The target is a LytTR family transcriptional regulator from a Flavobacteriales bacterium, possibly just one domain of it: MQPIFIHTGKHFQRLELSEVLWVEALKDYILLYTNDTRYIVNRTMKEIEKKLMPYNFCRVHRSFIVNMSHISAIHSTSLMLGDQKEIPIGKMYRELLLDRVKKL

The starting binder, and our first baseline, is a nanobody: QVQLQESGGGLVQAGSSLRLACAATGSISSFRAMGWYRQAPGKQRGMVAIIIKDGVTFYADSVKGRFTISRDNAKNTVYLQMNSLKPEDTATYYCHAIRYDEGSSDGGLIDYWGQGTQVTVSS

Predicted starting complex, target first:
Amino acid sequence: MQPIFIHTGKHFQRLELSEVLWVEALKDYILLYTNDTRYIVNRTMKEIEKKLMPYNFCRVHRSFIVNMSHISAIHSTSLMLGDQKEIPIGKMYRELLLDRVKKL
Amino acid sequence: QVQLQESGGGLVQAGSSLRLACAATGSISSFRAMGWYRQAPGKQRGMVAIIIKDGVTFYADSVKGRFTISRDNAKNTVYLQMNSLKPEDTATYYCHAIRYDEGSSDGGLIDYWGQGTQVTVSS
Repeated sequence: MQPIFIHTGKHFQRLELSEVLWVEALKDYILLYTNDTRYIVNRTMKEIEKKLMPYNFCRVHRSFIVNMSHISAIHSTSLMLGDQKEIPIGKMYRELLLDRVKKL
Repeated sequence: QVQLQESGGGLVQAGSSLRLACAATGSISSFRAMGWYRQAPGKQRGMVAIIIKDGVTFYADSVKGRFTISRDNAKNTVYLQMNSLKPEDTATYYCHAIRYDEGSSDGGLIDYWGQGTQVTVSS
């Protein structure tokens, strides 16, 4: 359980990695999502992927990185985070995701 | 076909207020995010304010507390209320909108830009 600090313009905001659910790229900016709050992240998706990959995060789409600890289901072209959030899985990302998931 | 048209710019003195509007021709209910960017001569375009579909807003530090972004879905319009204007706010202001491309198997993003409206703040 490792804290991260993100720049919010005037200060660095502390977050626990367990609170981070997913990251979304929206062209010129990137949003980091928790249950209660969204943060703008001043990094590229490639940089974020590299920094979060050791902590059970996986890039699943050109626009999405997810916290694998919150995945509740994996479908053919999408996954669920909890009960209500559906995230698309890009074709080029599916095999990497499935390789990291422990299956019975 | 989505088009974005800005209005409300002009020449004002420092300390004044302006309200920019961005009218969309088409439904804005499908937009993932809308926002305002600005570009002064010789500088790179920078984010000023954004509003995402769930209503959460973000602002550049230089405008926080002075500018307010809002959305009126019935009018298909996003506004930027600019108070306490400073000469460094002088720029061309651009409306920006983003949606997911529902016809793309890759789930790509489509963005739209307005043509810009000039805001000039004299000292």

The site centers on target strands carrying Glu24, Leu26, Tyr29, Leu31, Tyr33, Arg38 and Ile40. Lys27 sits in an adjoining loop, and the stretch from His61 to Phe64 lies to one side. Residues are numbered sequentially along each chain, without an antibody numbering scheme. Every structure and effect described here is predicted, and none comes from a binding measurement.

## Position 106

Under the substitution of the binder's aspartate 106 to alanine, predicted affinity goes down sharply. In the baseline, this CDR3 residue takes part in a backbone hydrogen bond with the target's His61. The mutant has no reliable pose. Alanine keeps its backbone, so the loss may have more to do with the missing carboxylate or the shape of the loop.

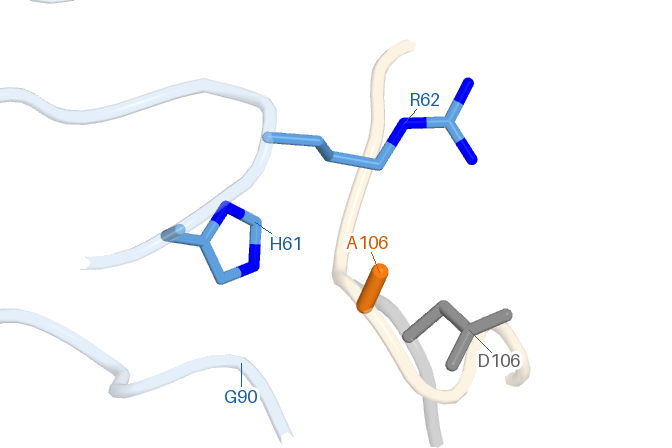
Aspartate 106 to alanine near target His61, Arg62 and Gly90, with the mutant laid onto the baseline's pose (old side chain gray, new one orange, target residues blue). These views use one predicted model apiece and draw its polar contacts as dashes; only those that persist from model to model count as bonds in the text.

## Position 54

If aspartate 54 were changed to asparagine, binding would probably be badly compromised. Asp54, in CDR2, forms a salt bridge with the target's Arg38, and the mutant cannot be placed with confidence. Asparagine is nearly the same size but neutral, which suggests that the charge is what matters.

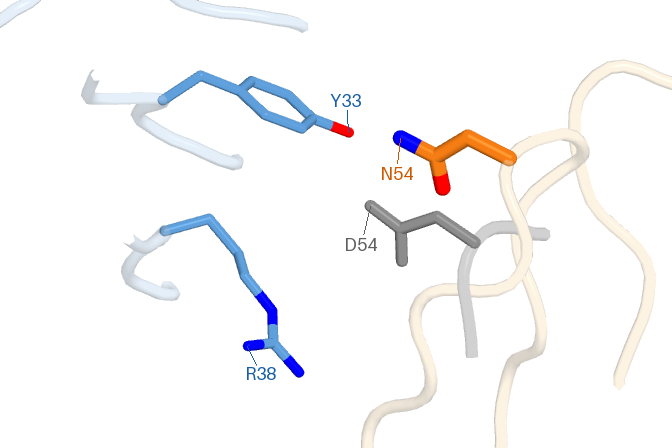
Aspartate 54 to asparagine, with target Tyr33 and Arg38.

## Positions 54, 56 and 100

As a result of changing aspartate 54 to glutamine, valine 56 to glutamate and tyrosine 100 to threonine, predicted affinity decreases steeply. In the baseline, Asp54 and Val56 both meet the target's Arg38, while Tyr100 in CDR3 hydrogen-bonds to its Glu24 and rests on its Phe64. No dependable pose remains. Neutralizing position 54 again could be enough to explain this, but the three effects cannot be separated.

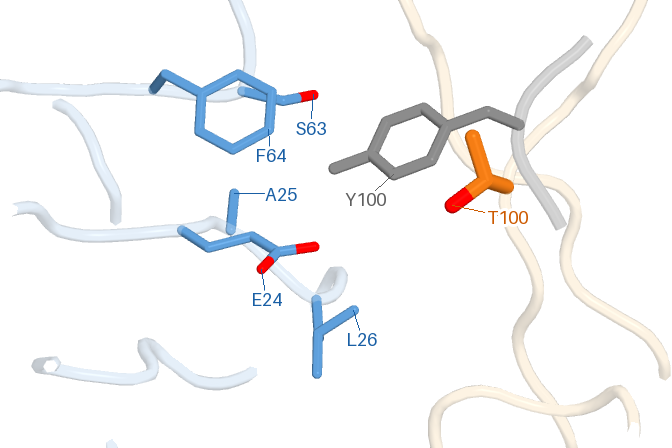
Tyrosine 100 to threonine, with target Glu24, Ala25, Leu26, Ser63 and Phe64.

## Positions 50, 100 and 109

Substituting isoleucine 50 to valine, tyrosine 100 to glycine and leucine 109 to tyrosine severely compromises modelled affinity. Ile50 normally lies against the target's Tyr29, and Leu109 against its Leu26 and Lys27. This mutant shortens the first, enlarges the second and removes the Tyr100 ring. Its pose is uncertain, and no single substitution can be blamed.

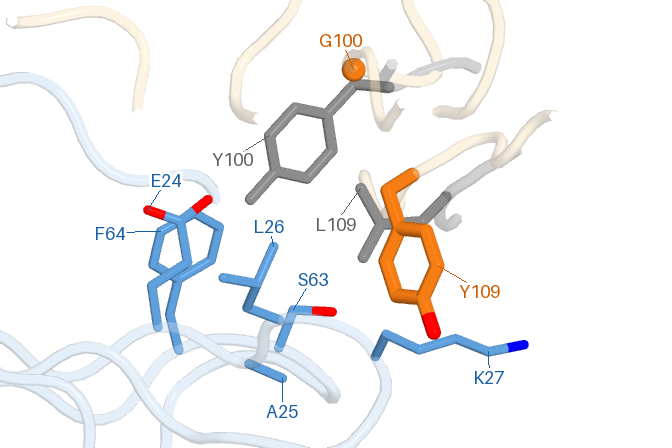
Leucine 109 to tyrosine and tyrosine 100 to glycine, with target Glu24, Ala25, Leu26, Lys27, Ser63 and Phe64.

## Position 104

The serine 104 to aspartate mutant probably binds the target better. Neither side chain makes a lasting contact from this CDR3 position, but nearby Asp106 gains a hydrogen bond to the backbone of the target's Lys91. The effect may be indirect, through the loop's shape or a general attraction to the basic residues on this side of the target. Asp104 joins the baseline.

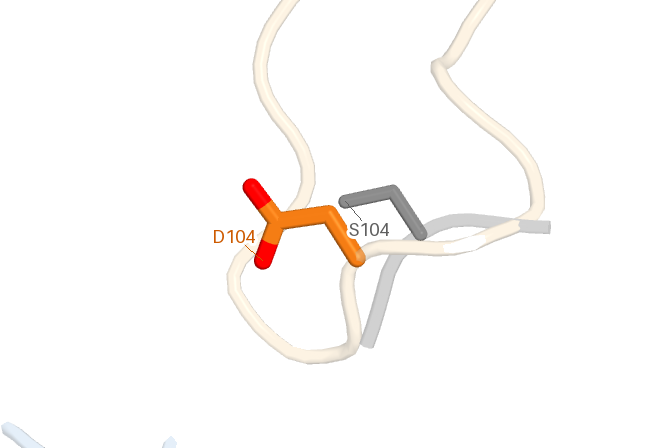
Serine 104 to aspartate, with no target residue close enough to draw.

## Position 32

Under arginine 32 to glutamate, expected affinity falls a long way. Arg32, in CDR1, lies against the target's Glu24, forms a salt bridge with it and hydrogen-bonds to its Tyr33. The mutant finds no convincing pose. Reversing the charge would put two carboxylates together, likely turning attraction into repulsion.

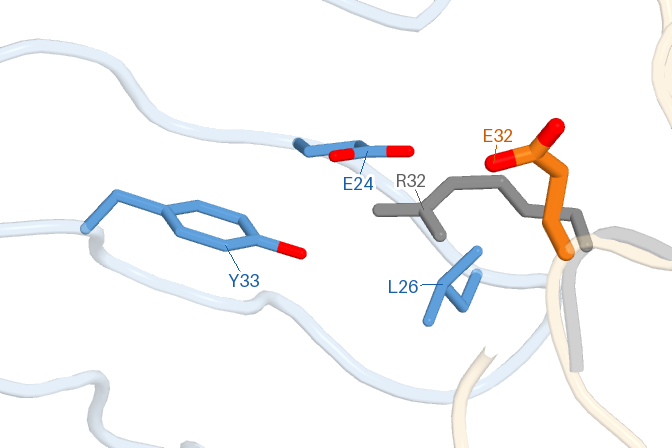
Arginine 32 to glutamate, with target Glu24, Leu26 and Tyr33.

## Positions 58, 106 and 111

If phenylalanine 58 were changed to aspartate, aspartate 106 to glutamate and aspartate 111 to tryptophan, binding would probably suffer greatly. Phe58, in CDR2, covers the target's Leu31, Arg38 and Ile40. In CDR3, Asp106 sits against the target's Gly90 and Lys91, and Asp111 against its Lys27. The mutant's placement is unreliable. Burying a charge on a largely greasy patch is a plausible cause, though either CDR3 substitution could contribute.

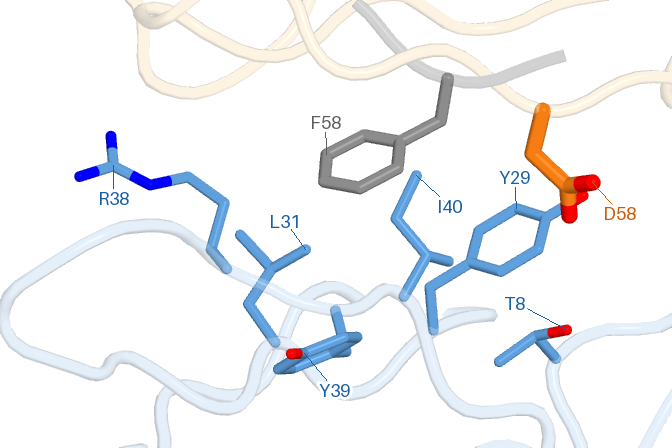
Phenylalanine 58 to aspartate, with target Thr8, Tyr29, Leu31, Arg38, Tyr39 and Ile40.

## Position 32 again

As a result of changing arginine 32 to histidine, computed affinity decreases markedly. Histidine only grazes the target's Glu24, and both the salt bridge and the hydrogen bond to its Tyr33 disappear. Asp106 picks up a contact with the target's Met92, which does not compensate. Since a shorter, mostly neutral residue fares badly too, the position seems to need arginine's positive charge, its reach or both.

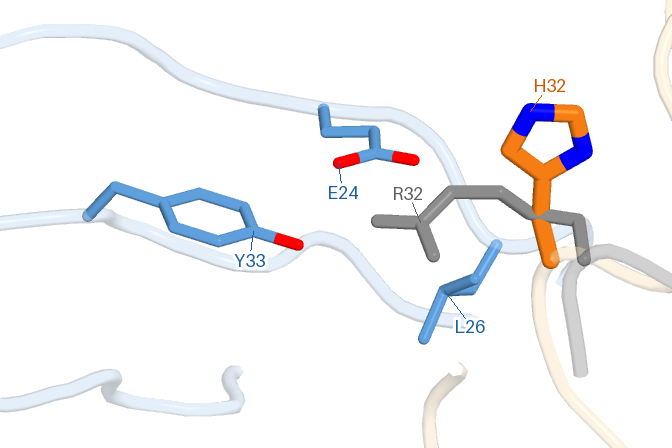
Arginine 32 to histidine, with target Glu24, Leu26 and Tyr33.

## Position 58

The phenylalanine 58 to leucine substitution weakens predicted affinity. Leucine keeps the target's Ile40 and reaches its Tyr29, but lets go of Leu31 and Arg38. Other contacts shift too: the binder's Tyr37 gains a hydrogen bond to target Asp28, Ile52 meets target Tyr29, and Asp61 leaves target Gly9. Being hydrophobic is apparently not enough here, and a broad, flat ring may span the patch better.

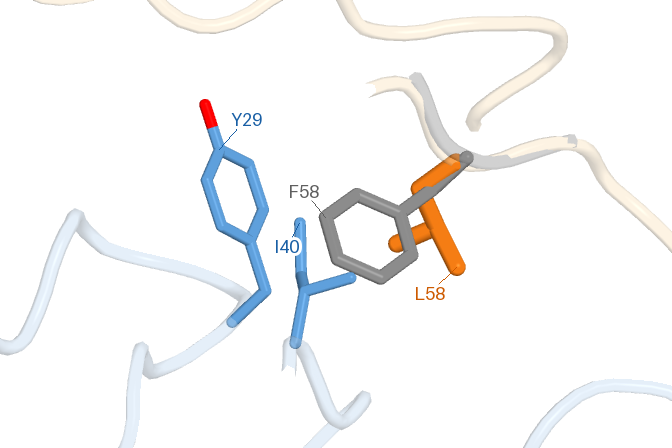
Phenylalanine 58 to leucine, with target Tyr29 and Ile40 and the baseline binder laid onto the mutant's pose.

## Position 98

The isoleucine 98 to tryptophan mutant probably binds far worse. Both side chains press against the target's Leu26 and Lys27, and further along CDR3, Asp106 and Gly107 even gain backbone hydrogen bonds with target Arg62 and Ser63. The contacts alone do not explain the drop. One possibility is that the bulky indole forces the loop into a less favorable shape.

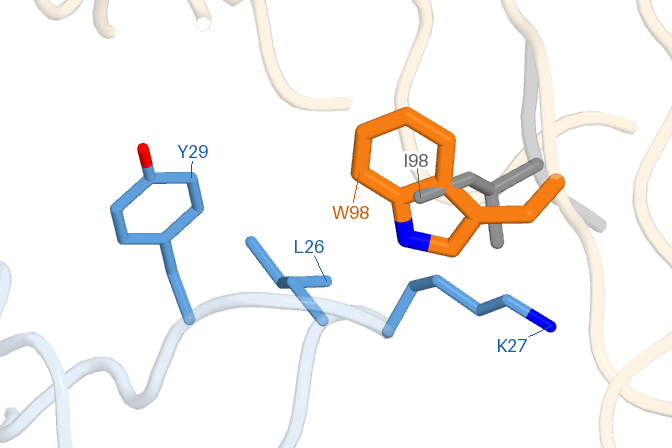
Isoleucine 98 to tryptophan, with target Leu26, Lys27 and Tyr29.

## Positions 106, 108 and 109

Under aspartate 106 to glutamate, glycine 108 to phenylalanine and leucine 109 to phenylalanine, predicted affinity goes down drastically. In the baseline, Asp106 bonds to the backbone of target Lys91, Gly108 brushes target Arg62, and Leu109 lies on target Leu26 and Lys27, with a backbone hydrogen bond to the latter. The mutant has no trustworthy pose. Three larger side chains may overcrowd this part of CDR3, but their individual roles are unknown.

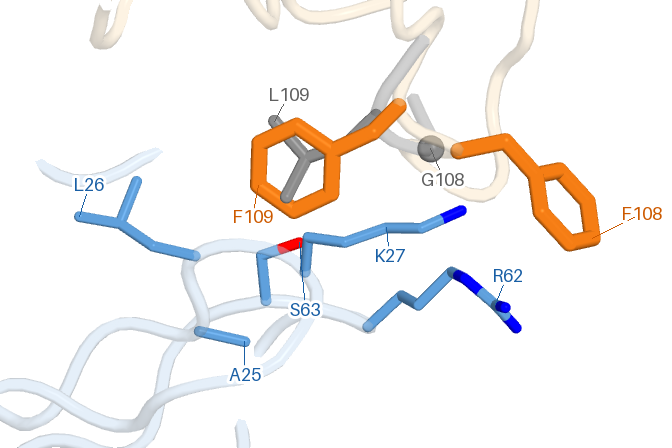
Leucine 109 to phenylalanine and glycine 108 to phenylalanine, with target Ala25, Leu26, Lys27, Arg62 and Ser63.

## Position 105

If serine 105 were changed to alanine, binding would probably be about the same. The serine only skims the target's His61, and alanine makes no consistent contact, so the hydroxyl seems to contribute little. The baseline keeps its serine.

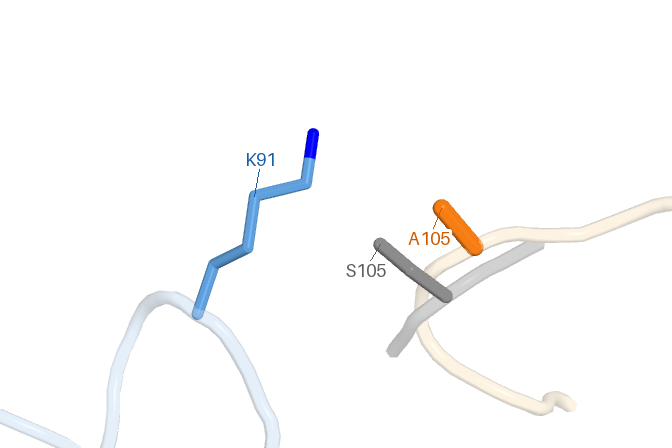
Serine 105 to alanine, with target Lys91.

## Position 50

As a result of changing isoleucine 50 to histidine, modelled affinity decreases substantially. Isoleucine, in CDR2, sits against the ring of the target's Tyr29, which histidine hardly reaches. The binder's Tyr37 and Ile52 gain contacts with target Asp28 and Leu26, respectively, but Phe58 loses target Arg38, Asp61 loses Gly9 and Ile98 loses Lys27. A polar ring in this hydrophobic spot appears to unsettle the wider interface.

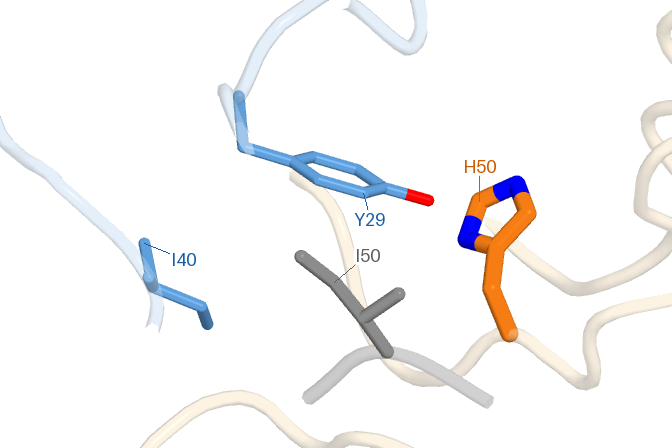
Isoleucine 50 to histidine, with target Tyr29 and Ile40.

## Positions 56, 98 and 108

Substituting valine 56 to tyrosine, isoleucine 98 to valine and glycine 108 to aspartate boosts predicted affinity. Tyr56 keeps valine's contact with the target's Arg38, extends onto Thr37 and hydrogen-bonds to the backbone of Asp36. Val98 still covers target Leu26 and Lys27. Asp108 forms a salt bridge with target Arg62, which glycine had scarcely touched, and the framework's Asp61 gains a hydrogen bond to the backbone of target Lys10.

The longer reach at 56 and the charge pair at 108 are both plausible contributors, but neither is tested alone. All three substitutions enter the baseline.

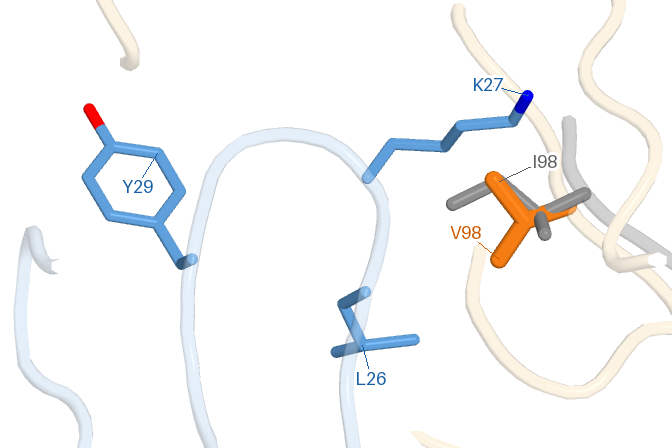
Isoleucine 98 to valine, with target Leu26, Lys27 and Tyr29.

## Position 105 again

The serine 105 to proline mutant probably binds about as well as the baseline. It trades a glancing contact with the target's Lys91 for equally faint ones with His61 and Pro88. Even a residue that restricts the backbone seems to be tolerated here, but it offers no clear gain and is not kept.

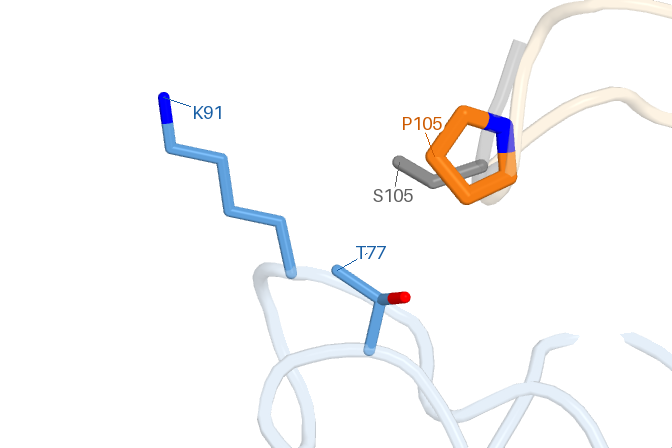
Serine 105 to proline, with target Thr77 and Lys91.

## Position 100

Under tyrosine 100 to glutamate, predicted affinity goes up. Tyrosine hydrogen-bonds to the target's Glu24 and lies on Ser63 and Phe64, whereas glutamate merely brushes His61. The gains appear elsewhere. Arg32 gives up its hydrogen bond to target Tyr33 for bonds to Ser63 and the backbone of Ala25, and Tyr56 adds one to target Thr37.

Removing the ring may let Arg32 settle into a better position. The earlier threonine and glycine mutants also lacked the ring but carried other substitutions, so they cannot tell us whether glutamate itself is needed. Glu100 is carried forward.

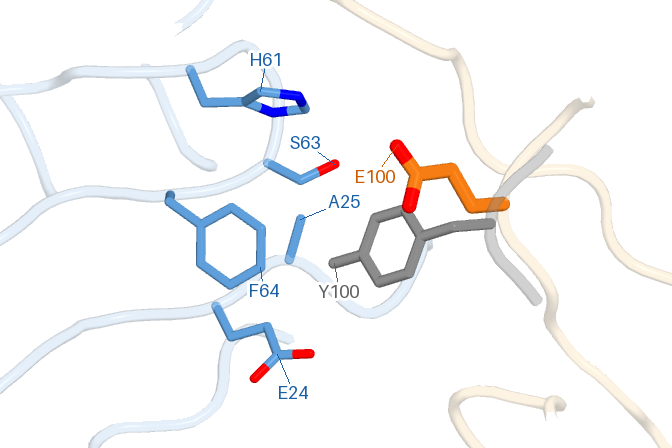
Tyrosine 100 to glutamate, with target Glu24, Ala25, His61, Ser63 and Phe64.

## Position 58 again

If phenylalanine 58 were changed to tyrosine, binding would probably be heavily compromised. Both rings contact the target's Leu31, Arg38, Tyr39 and Ile40, so the contacts offer no explanation. The added hydroxyl may be cramped, or buried without a partner. Taken with the leucine mutant, this suggests a need for a ring that is both flat and nonpolar.

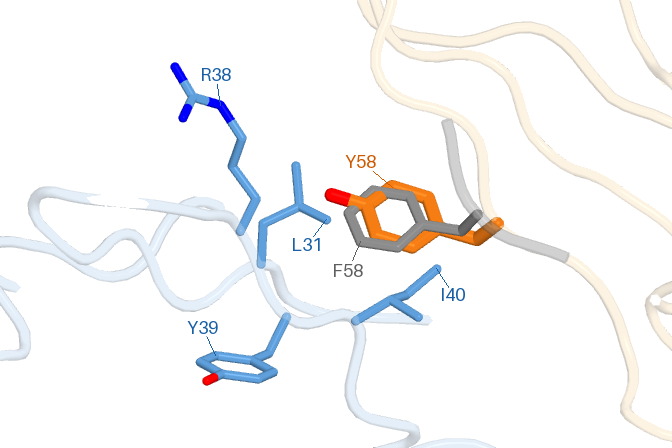
Phenylalanine 58 to tyrosine, with target Leu31, Arg38, Tyr39 and Ile40.

## Position 52

As a result of changing isoleucine 52 to leucine, expected affinity roughly holds. In CDR2, leucine keeps the contact with target Leu31 but loses Tyr33. Tyr56 gains a hydrogen bond to the backbone of target Arg38, while Arg32 loses target Leu26 and Ser63, and Ile50 loses Tyr29. Either branched side chain seems acceptable, and the baseline retains isoleucine.

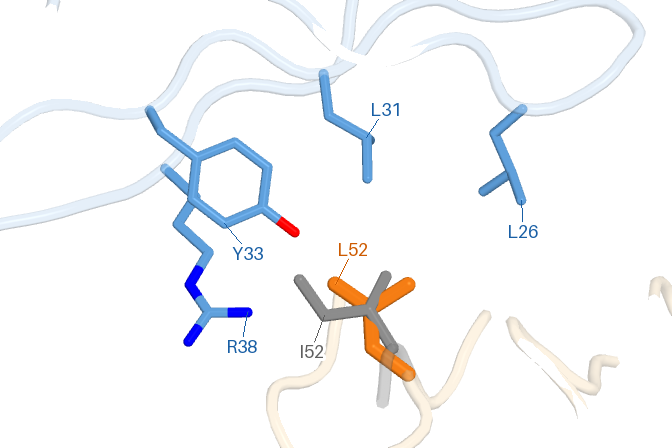
Isoleucine 52 to leucine, with target Leu26, Leu31, Tyr33 and Arg38.

## What the target favors

The best design carries Tyr56, Val98, Glu100, Asp104 and Asp108. Its modelled interface is confident, and it is predicted to bind far better than the starting nanobody.

Its sequence is: QVQLQESGGGLVQAGSSLRLACAATGSISSFRAMGWYRQAPGKQRGMVAIIIKDGYTFYADSVKGRFTISRDNAKNTVYLQMNSLKPEDTATYYCHAVREDEGDSDGDLIDYWGQGTQVTVSS

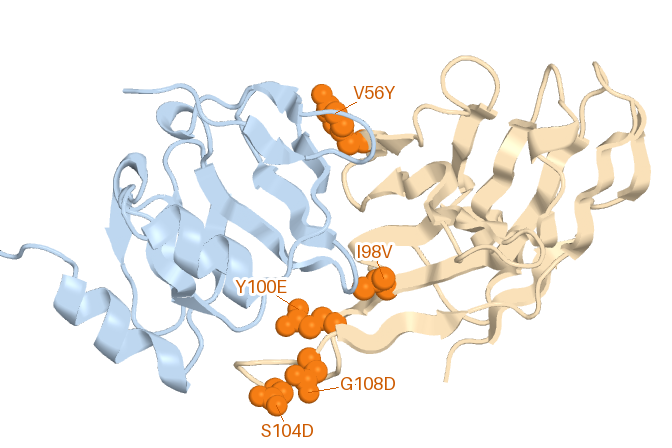
The final complex, with the target pale blue, the binder pale orange and the side chains that differ from the start shown as orange spheres.

The predictions favor a hydrophobic center flanked by matched charges. On the binder, that center is Phe58 over the target's Leu31, Arg38, Tyr39 and Ile40, with Ile50 on Tyr29 and isoleucine or leucine at 52 on Leu31. Val98 and Leu109 cover the target's Leu26 and Lys27.

Around it, the predictions favor Arg32 facing target Glu24, Asp54 facing target Arg38 and Asp106 beside the backbone of target Lys91. Acidic residues also suit CDR3 positions 100 and 104, apparently indirectly. Tyr56 by target Thr37 and Asp108 by target Arg62 look useful, though they are supported only as a group with Val98. Position 105 is permissive.

The changes to avoid, on these predictions, are removing the charge at 32, 54 or 106, putting histidine at 50 or tryptophan at 98, and replacing Phe58, even with a close relative.